Side-chain substitutions in a minibinder against a DUF3168 domain-containing protein

The starting design was an 88-residue minibinder that laid two helices across the strands and adjoining loops of a DUF3168 domain-containing protein from a Planctomycetaceae bacterium. All structures and binding outcomes described here were computed, and none was measured.

Target sequence: MSLATDIADAVVTELAHYAFSQDFEPKMLVLPDFSTEELETLRVSVVPGGVEIDQATRSSSKYTVTVSIGVQKRITGTPEETVATMGALVDEIADFLKSTDLSQFPAAQWHSLTNEPIYVPEHLSQKRTFTSVLSLKYLLFD

Starting binder sequence: DEELIRKLLERIIILFRIIMEIFEEIMEAAEDGGEDSEEELEEKREILKELRSFFFRNIERFFRKLEEFFRERDDRDDDDDDDRRRRQ

Folding the sequences together gives this model.
């Protein structure tokens, strides 16, 4: 298992044990690719990202690990209503993760979070799909 | 939860060792005394700031989890007392 995969799995575990305003089953995926039928259900994908390694001391390193979270669902109503409702859920997830320690990987600490894009316009207009991406950075020294 | 508490303690010990290492590197750079040593000291000072933050966050987590562990014991004792009050 890679460091990025272990941290992504720890993120999945935290998401799975918290009660959000909408139900979903978080899954770690390397390449999230969902059909239209699959997106009728809310999909939350946790994607392992990169690892940056910097020297901290002569015998230790600082690791910066990126994990991405895709939040996707097919819309059936107006785009404006969907963006508001799903955006609120994305904000819930972001607020939860920035305040939550990784119980399965305590060596890593949350460093930063970016929500970009807040939604993908092309997915909304061309596929009637809400897609939002959260990017998380975790730090550890070892 | 006992496993998490043990893991947090292990991380605190590792971080302390790394802090001691950066301290020794700082003292070596300070003895050097040149302009290059001033830049080196600044870099190590920034690393030390990050390590200090990690160290104290882990300590805070450790004691918070330890306090939760004792609170769970107190709740269990309270349940036993409630059972005794209900017995005839």
């Amino acid at each position: 298992m890679s460091l990025a995969t272990d941290i992504a799995d720890a993120v999945v575990t935290e998401l799975a044990h918290y009660a959000f305003s909408q139900d979903f089953e978080p899954k770690m995926l390397v390449l999230p690719d969902f059909s239209t039928e699959e997106l009728e259900t809310l999909r939350v994908s946790v994607v392992p990202g990169g690892v940056e390694i910097d020297q901290a001391t002569r015998s230790s390193s600082k690791y910066t690990v990126t994990v991405s979270i895709g939040v996707q669902k097919r819309i059936t109503g107006t785009p404006e209503e969907t963006v508001a409702t799903m955006g609120a859920l994305v904000d819930e997830i972001a607020d939860f993760l920035k305040s939550t320690d990784l119980s399965q990987f305590p060596a890593a600490q949350w460093h930063s979070l970016t929500n970009e894009p807040i939604y993908v316009p092309e997915h909304l207009s061309q596929k009637r799909t809400f897609t939002s991406v959260l990017s998380l950075k975790y730090l550890l020294f070892d | 939860d006992e496993e998490l508490i043990r893991k947090l303690l292990e991380r605190i010990i590792i971080l302390f060792r790394i802090i001691m290492e950066i301290f020794e590197e700082i003292m070596e750079a300070a003895e050097d005394g040149g302009e290059d040593s001033e830049e080196e000291l600044e870099e190590k000072r920034e690393i030390l700031k990050e390590l200090r933050s990690f160290f104290f966050r882990n300590i805070e987590r450790f004691f918070r989890k330890l306090e939760e562990f004792f609170r769970e014991r107190d709740d269990r004792d309270d349940d036993d007392d409630d059972d005794r009050r209900r017995r005839q």

The binder's first helix ran from target Pro106, met by Leu4 and Lys7, to target Thr57, Arg58 and Ser59, met by a row of glutamates. Binder Leu15, Ile18, Leu51 and Phe54 gathered around target Phe141. On the second helix, Glu50 paired with target Lys62, and Arg61 and Arg64 with target Asp101.

The first mutant combined Leu15Tyr, Ile47Val and Leu51Asn. Both leucines had rested against target Phe141, and Ile47 against target Ala56. The predicted effect on binding was unfavorable, and the starting design was kept. The mutant could not be placed reliably on the target. A bulkier ring and a polar amide may have disturbed the nonpolar surroundings of Phe141, although the substitutions were not tested separately.

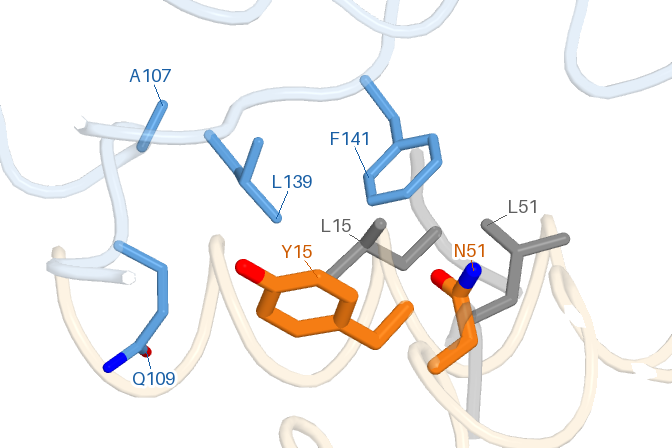
Leu15Tyr and Leu51Asn, with old side chains in gray, new ones in orange, and target Ala107, Gln109, Leu139 and Phe141 in blue. These views use one predicted model apiece and draw its polar contacts as dashes; the text goes by what most predictions agree on, which may be fewer bonds.

Arg11Glu reversed the charge of a first-helix residue that had touched target Ala107, hydrogen-bonded to the backbone of Phe141 and formed a salt bridge with Asp142. In this mutant, predicted recognition of the target improved, and it became the best design so far. Glu11 retained only the Ala107 contact. The arginine's polar interactions were apparently dispensable, but the contacts did not explain the gain.

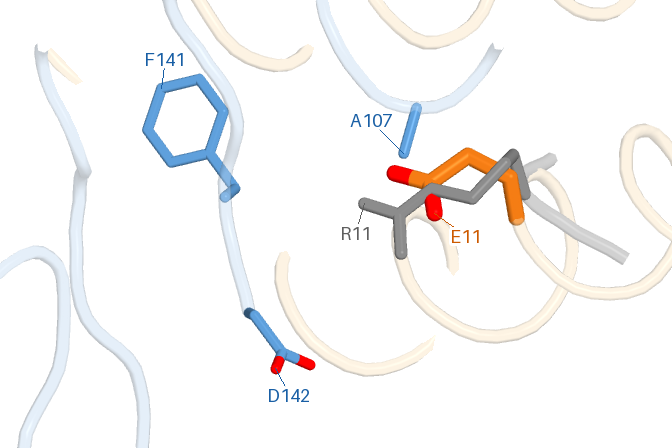
Arg11Glu beside target Ala107, Phe141 and Asp142.

Ile22Lys replaced a first-helix side chain that lay against target Thr57. With this change the predicted affinity rose, and Lys22 was carried forward alongside Glu11. The lysine kept the Thr57 contact and added a hydrogen bond to the backbone of target Ala56. It probably suited the site because its hydrocarbon stem could still pack while its amino group reached a carbonyl.

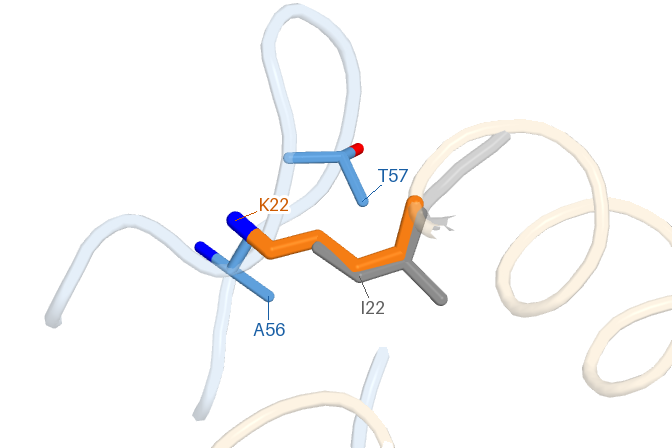
Ile22Lys with target Ala56 and Thr57.

The next mutant carried Ile18Met, Lys22Ala and Arg61Ala. Ile18 had touched target Ser60 and Phe141, Lys22 had engaged Ala56 and Thr57, and Arg61 had bonded to Asp101 and the backbone of Pro106. Predicted binding moved downward, and the set was discarded. Met18 kept the isoleucine's partners and reached target Asp142, but Ala22 and Ala61 only grazed Thr57 and Asp101, respectively. Binder Asn58 also lost its hydrogen bond to target Gln109. The combined loss of polar interactions was a plausible cause.

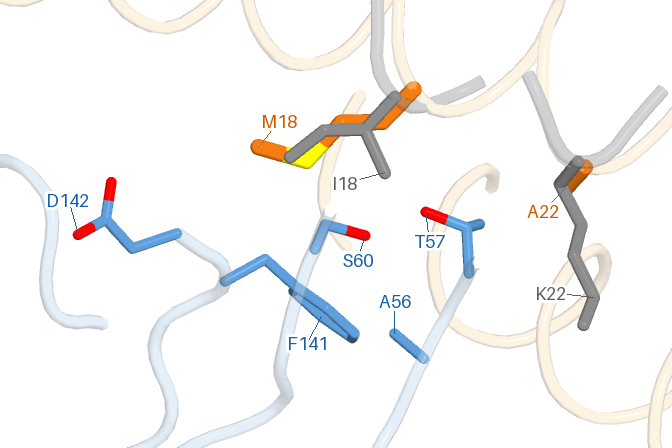
Ile18Met and Lys22Ala among target Ala56, Thr57, Ser60, Phe141 and Asp142.

Arg61Ala was then made alone, removing the second-helix side chain that linked target Asp101 and the Pro106 backbone. Recognition was predicted to deteriorate sharply, so Arg61 stayed. No dependable binding arrangement emerged, suggesting that the arginine anchored this end of the helix. Why the same substitution had been less costly within the triple mutant was unclear.

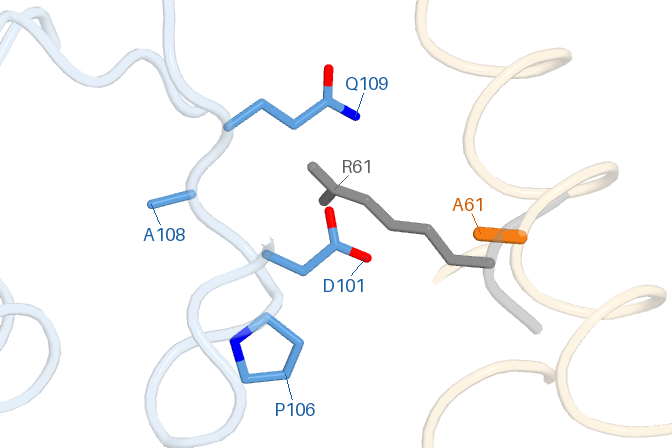
Arg61Ala laid onto the earlier design's pose, with target Asp101, Pro106, Ala108 and Gln109.

One helical turn along, Arg64Ser replaced the other arginine paired with target Asp101. The computed effect on binding was essentially null, and the substitution was not adopted. Ser64 made no lasting contact with the target. This second salt bridge appeared to add little while Arg61 held the same carboxylate.

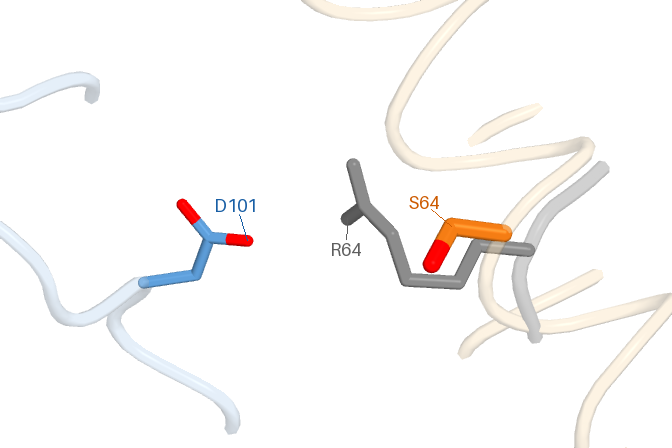
Arg64Ser near target Asp101.

Glu21Lys, Phe54Trp and Arg57Gln were introduced together. Glu21 had hydrogen-bonded to target Thr57 and Ser59, Phe54 had nestled against target Gln109 and Leu139 through Phe141, and Arg57 had leaned on Gln109. In this mutant, predicted recognition was far poorer than in the best design so far, which was retained. The modelled placement was uncertain. Lysine cannot accept hydrogen bonds as glutamate does, and tryptophan may have been too large, but no single cause could be assigned.

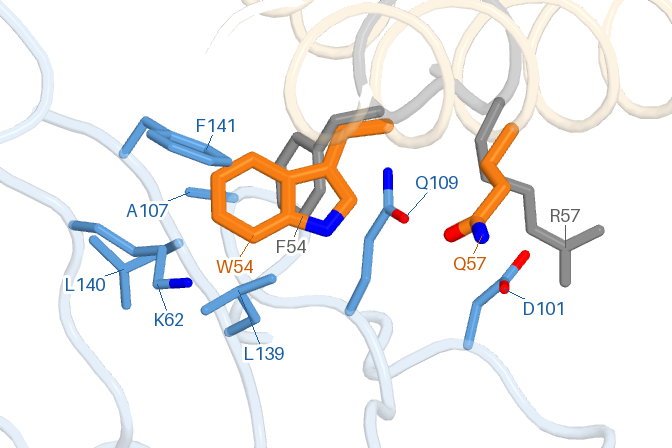
Phe54Trp and Arg57Gln superimposed on the earlier design's pose, with target Lys62, Asp101, Ala107, Gln109, Leu139, Leu140 and Phe141.

Arg61His placed an imidazole where the arginine had joined target Asp101 and the Pro106 backbone. Through this change the predicted affinity fell steeply, and the mutant was set aside. It had no well-defined position on the target. Histidine is shorter than arginine and mostly uncharged at neutral pH, so, like alanine, it probably could not supply the reach and charge this site favored.

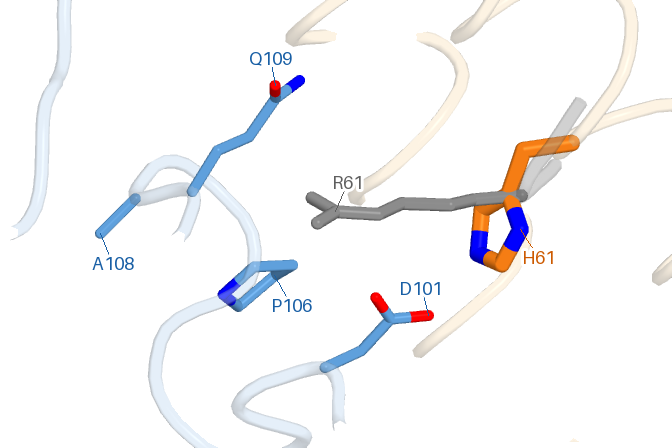
Arg61His overlaid on the earlier design's pose, with target Asp101, Pro106, Ala108 and Gln109.

Another mutant joined Ile14Lys in the first helix with Ile47Thr and Asn58Ala in the second. Ile14 had lacked a stable partner, Ile47 by now only brushed target Gln55 and Ala56, and Asn58 had hydrogen-bonded to target Gln109. Predicted binding moved strongly upward, and all three substitutions entered the best design so far.

Lys14 formed a salt bridge with target Asp142 and a hydrogen bond to the Phe141 backbone, the interactions once made by binder Arg11. Thr47 settled against Ala56. Ala58 scarcely reached Gln109, while binder Arg61 gained a hydrogen bond to the backbone of target Ala108. Position 14 may have offered a better approach to the target's acidic end, and a smaller residue 58 may have made room for Arg61, but the gain could be credited only to the set.

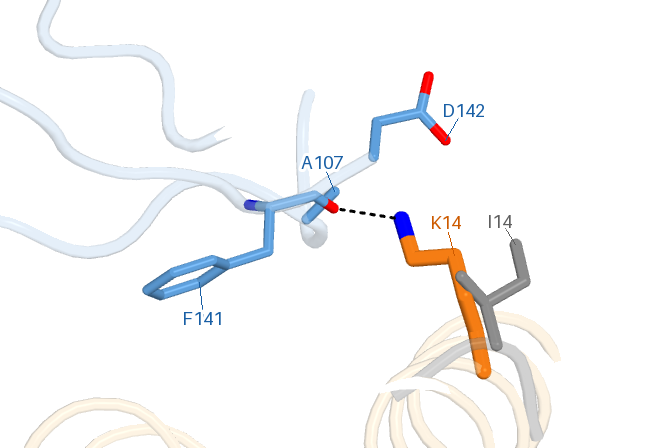
Ile14Lys beside target Ala107, Phe141 and Asp142.

Phe54His, Arg57Gly and Arg61Phe altered successive turns of the second helix, which had contacted target Gln109, Leu139 through Phe141, Asp101, and the backbone of Pro106 and Ala108. Recognition was expected to deteriorate greatly, and none was kept. No reliable complex was obtained. The loss of Arg61 might have sufficed, given the single mutants, though a more polar ring at 54 and a helix-weakening glycine could have contributed.

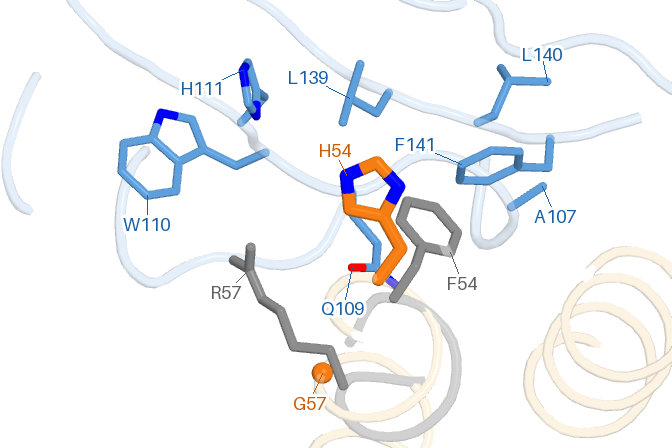
Phe54His and Arg57Gly laid onto the earlier design's pose, with target Ala107, Gln109, Trp110, His111, Leu139, Leu140 and Phe141.

Leu8Arg put a charge at a first-helix position that touched target Pro106. Its predicted effect on binding was negligible, and Leu8 remained. Arg8 preserved that contact and paired with target Asp101, but binder Arg64 lost its own bridge to that residue. One ion pair seemed simply to have replaced another.

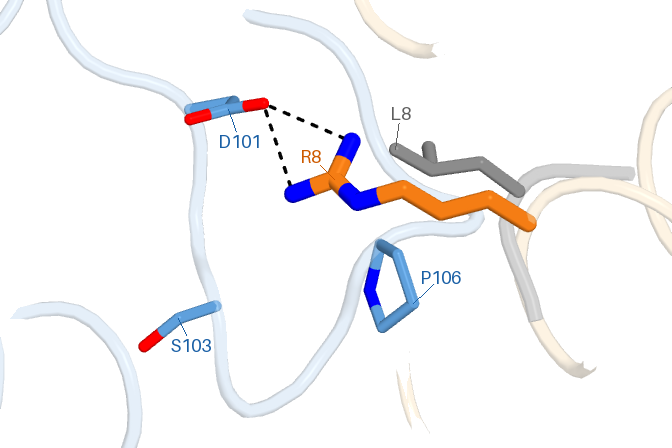
Leu8Arg with target Asp101, Ser103 and Pro106.

Arg57Asn shortened a second-helix residue lying against target Gln109. In this mutant, modelled recognition was about equal to that of the best design so far, which stood. Asn57 maintained the contact and added a hydrogen bond to Gln109, perhaps gaining little because both amides could otherwise bond to water.

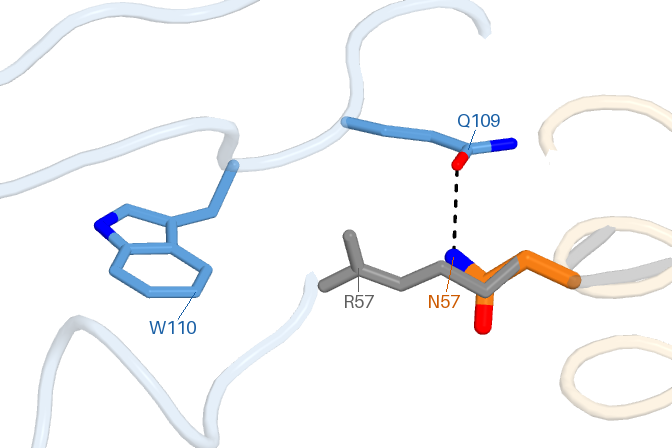
Arg57Asn near target Gln109 and Trp110.

Phe23Ile changed a first-helix residue with no persistent target contact. Predicted affinity held steady, and the substitution was not retained. Ile23 likewise stayed off the interface, where one hydrophobic side chain apparently served as well as the other.

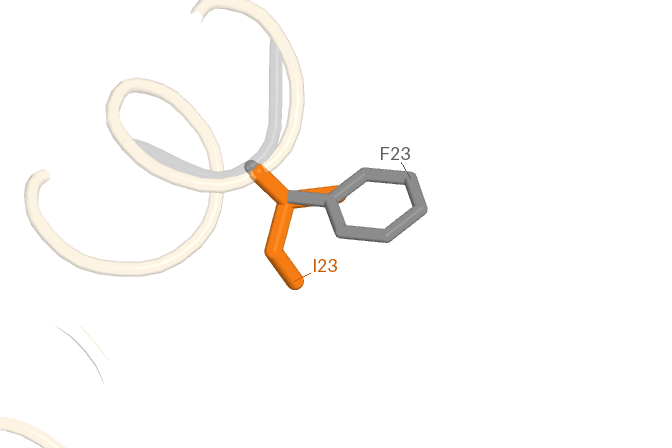
Phe23Ile, with no target residue close enough to be drawn.

Lys7Arg exchanged one basic residue for another where the first helix met target Pro106. Predicted binding showed no clear shift in either direction, so Lys7 was kept. Arg7 rested on the same proline, a contact that either long side chain could presumably provide.

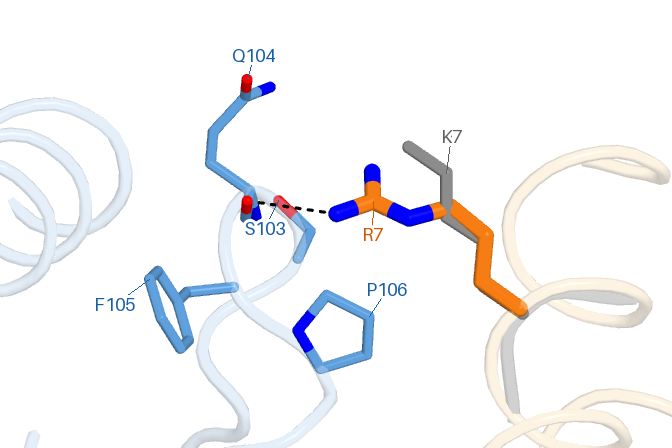
Lys7Arg with target Ser103, Gln104, Phe105 and Pro106.

Glu68Arg reversed a second-helix charge that had no regular partner on the target. Recognition was predicted to continue essentially unaltered, and Glu68 stayed. Arg68 found no partner either, suggesting that the position lay outside the binding surface.

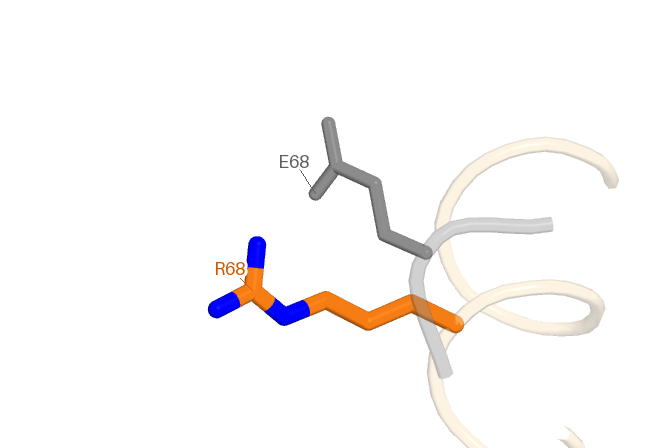
Glu68Arg, with no target residue near enough to appear.

Glu28Leu removed the first-helix carboxylate that paired with target Arg58. The computed effect on binding was neutral, and the best design so far was unchanged. Leu28 made no sustained target contact. The lost salt bridge, at the edge of the interface, was probably weakened by surrounding water.

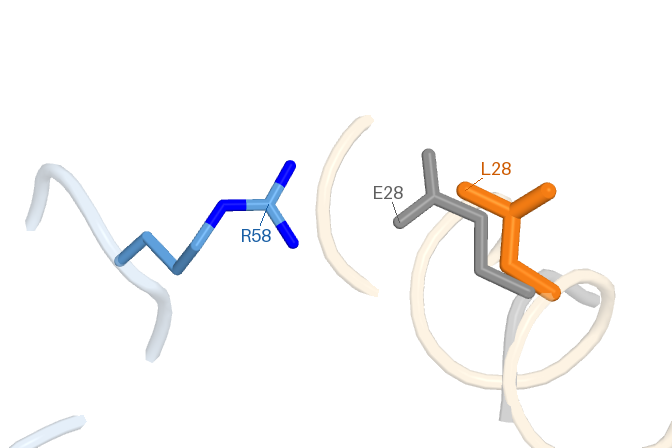
Glu28Leu near target Arg58.

Phe54Tyr added a hydroxyl to the ring seated against target Gln109, Leu139, Leu140 and Phe141. In this mutant, predicted recognition was poorer than in the best design so far, and Phe54 was retained. Tyr54 kept the backbone hydrogen bond to Gln109 and gained a bond to target His111, but lost contact with Leu140, while binder Arg61 lost its bond to the target's Ala108 backbone. Accommodating the hydroxyl may have shifted the ring and helix at a cost the new bond did not repay.

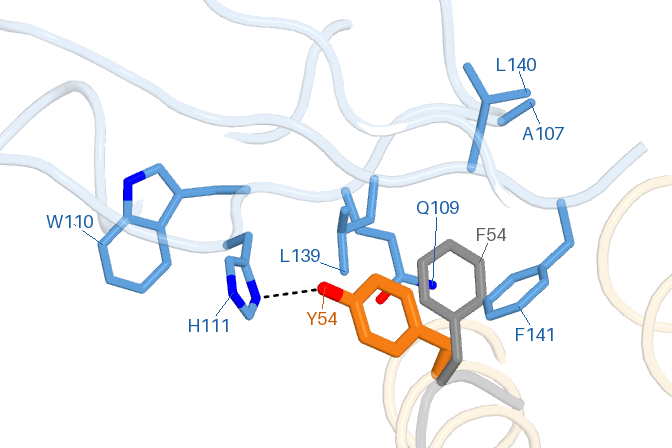
Phe54Tyr among target Ala107, Gln109, Trp110, His111, Leu139, Leu140 and Phe141.

Lys22Asn shortened the side chain that touched target Thr57 and bonded to the Ala56 backbone. With this change the predicted affinity stayed about level, and Lys22 remained. Asn22 only skimmed Thr57, and binder Glu21 lost its hydrogen bond to the backbone of target Ser59. This cast doubt on the Ala56 bond as the reason lysine had outperformed isoleucine; polarity at this position may have mattered more.

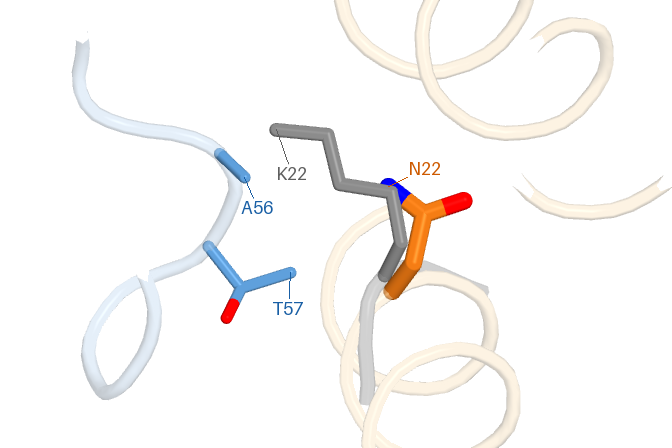
Lys22Asn with target Ala56 and Thr57.

The best design overall carried Arg11Glu, Ile14Lys, Ile22Lys, Ile47Thr and Asn58Ala. It was predicted to bind far better than the starting design, and its interface was modelled with confidence.

Final binder sequence: DEELIRKLLEEIIKLFRIIMEKFEEIMEAAEDGGEDSEEELEEKRETLKELRSFFFRAIERFFRKLEEFFRERDDRDDDDDDDRRRRQ

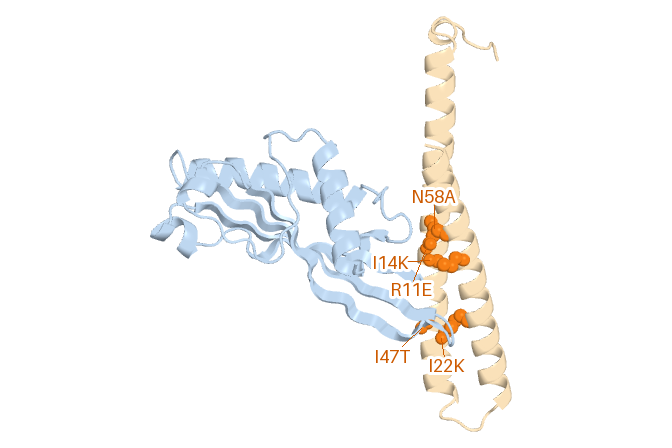
The final complex, with the target in pale blue, the binder in pale orange and side chains that differ from the start as orange spheres.

Taken together, the predictions favored arginine at binder position 61, reaching target Asp101 and the neighboring loop backbone, and phenylalanine at 54, against target Gln109 and Leu139 through Phe141. The best design also kept nonpolar Leu15, Ile18 and Leu51 around target Phe141, and Glu21 bonded to target Thr57 and Ser59, although these were varied only in combinations. Glutamate was preferred to arginine at 11, and a polar residue to isoleucine at 22. Lys14, directed at target Asp142, was favored as a group with Thr47 and Ala58.

Binder positions 7, 8, 23, 28, 57, 64 and 68 each tolerated a single substitution, and an extra hydrogen bond or salt bridge was no guarantee of better predicted binding. The predictions weighed most clearly against replacing Arg61 or adding a hydroxyl to Phe54, and more tentatively against introducing polar or bulkier side chains around target Phe141.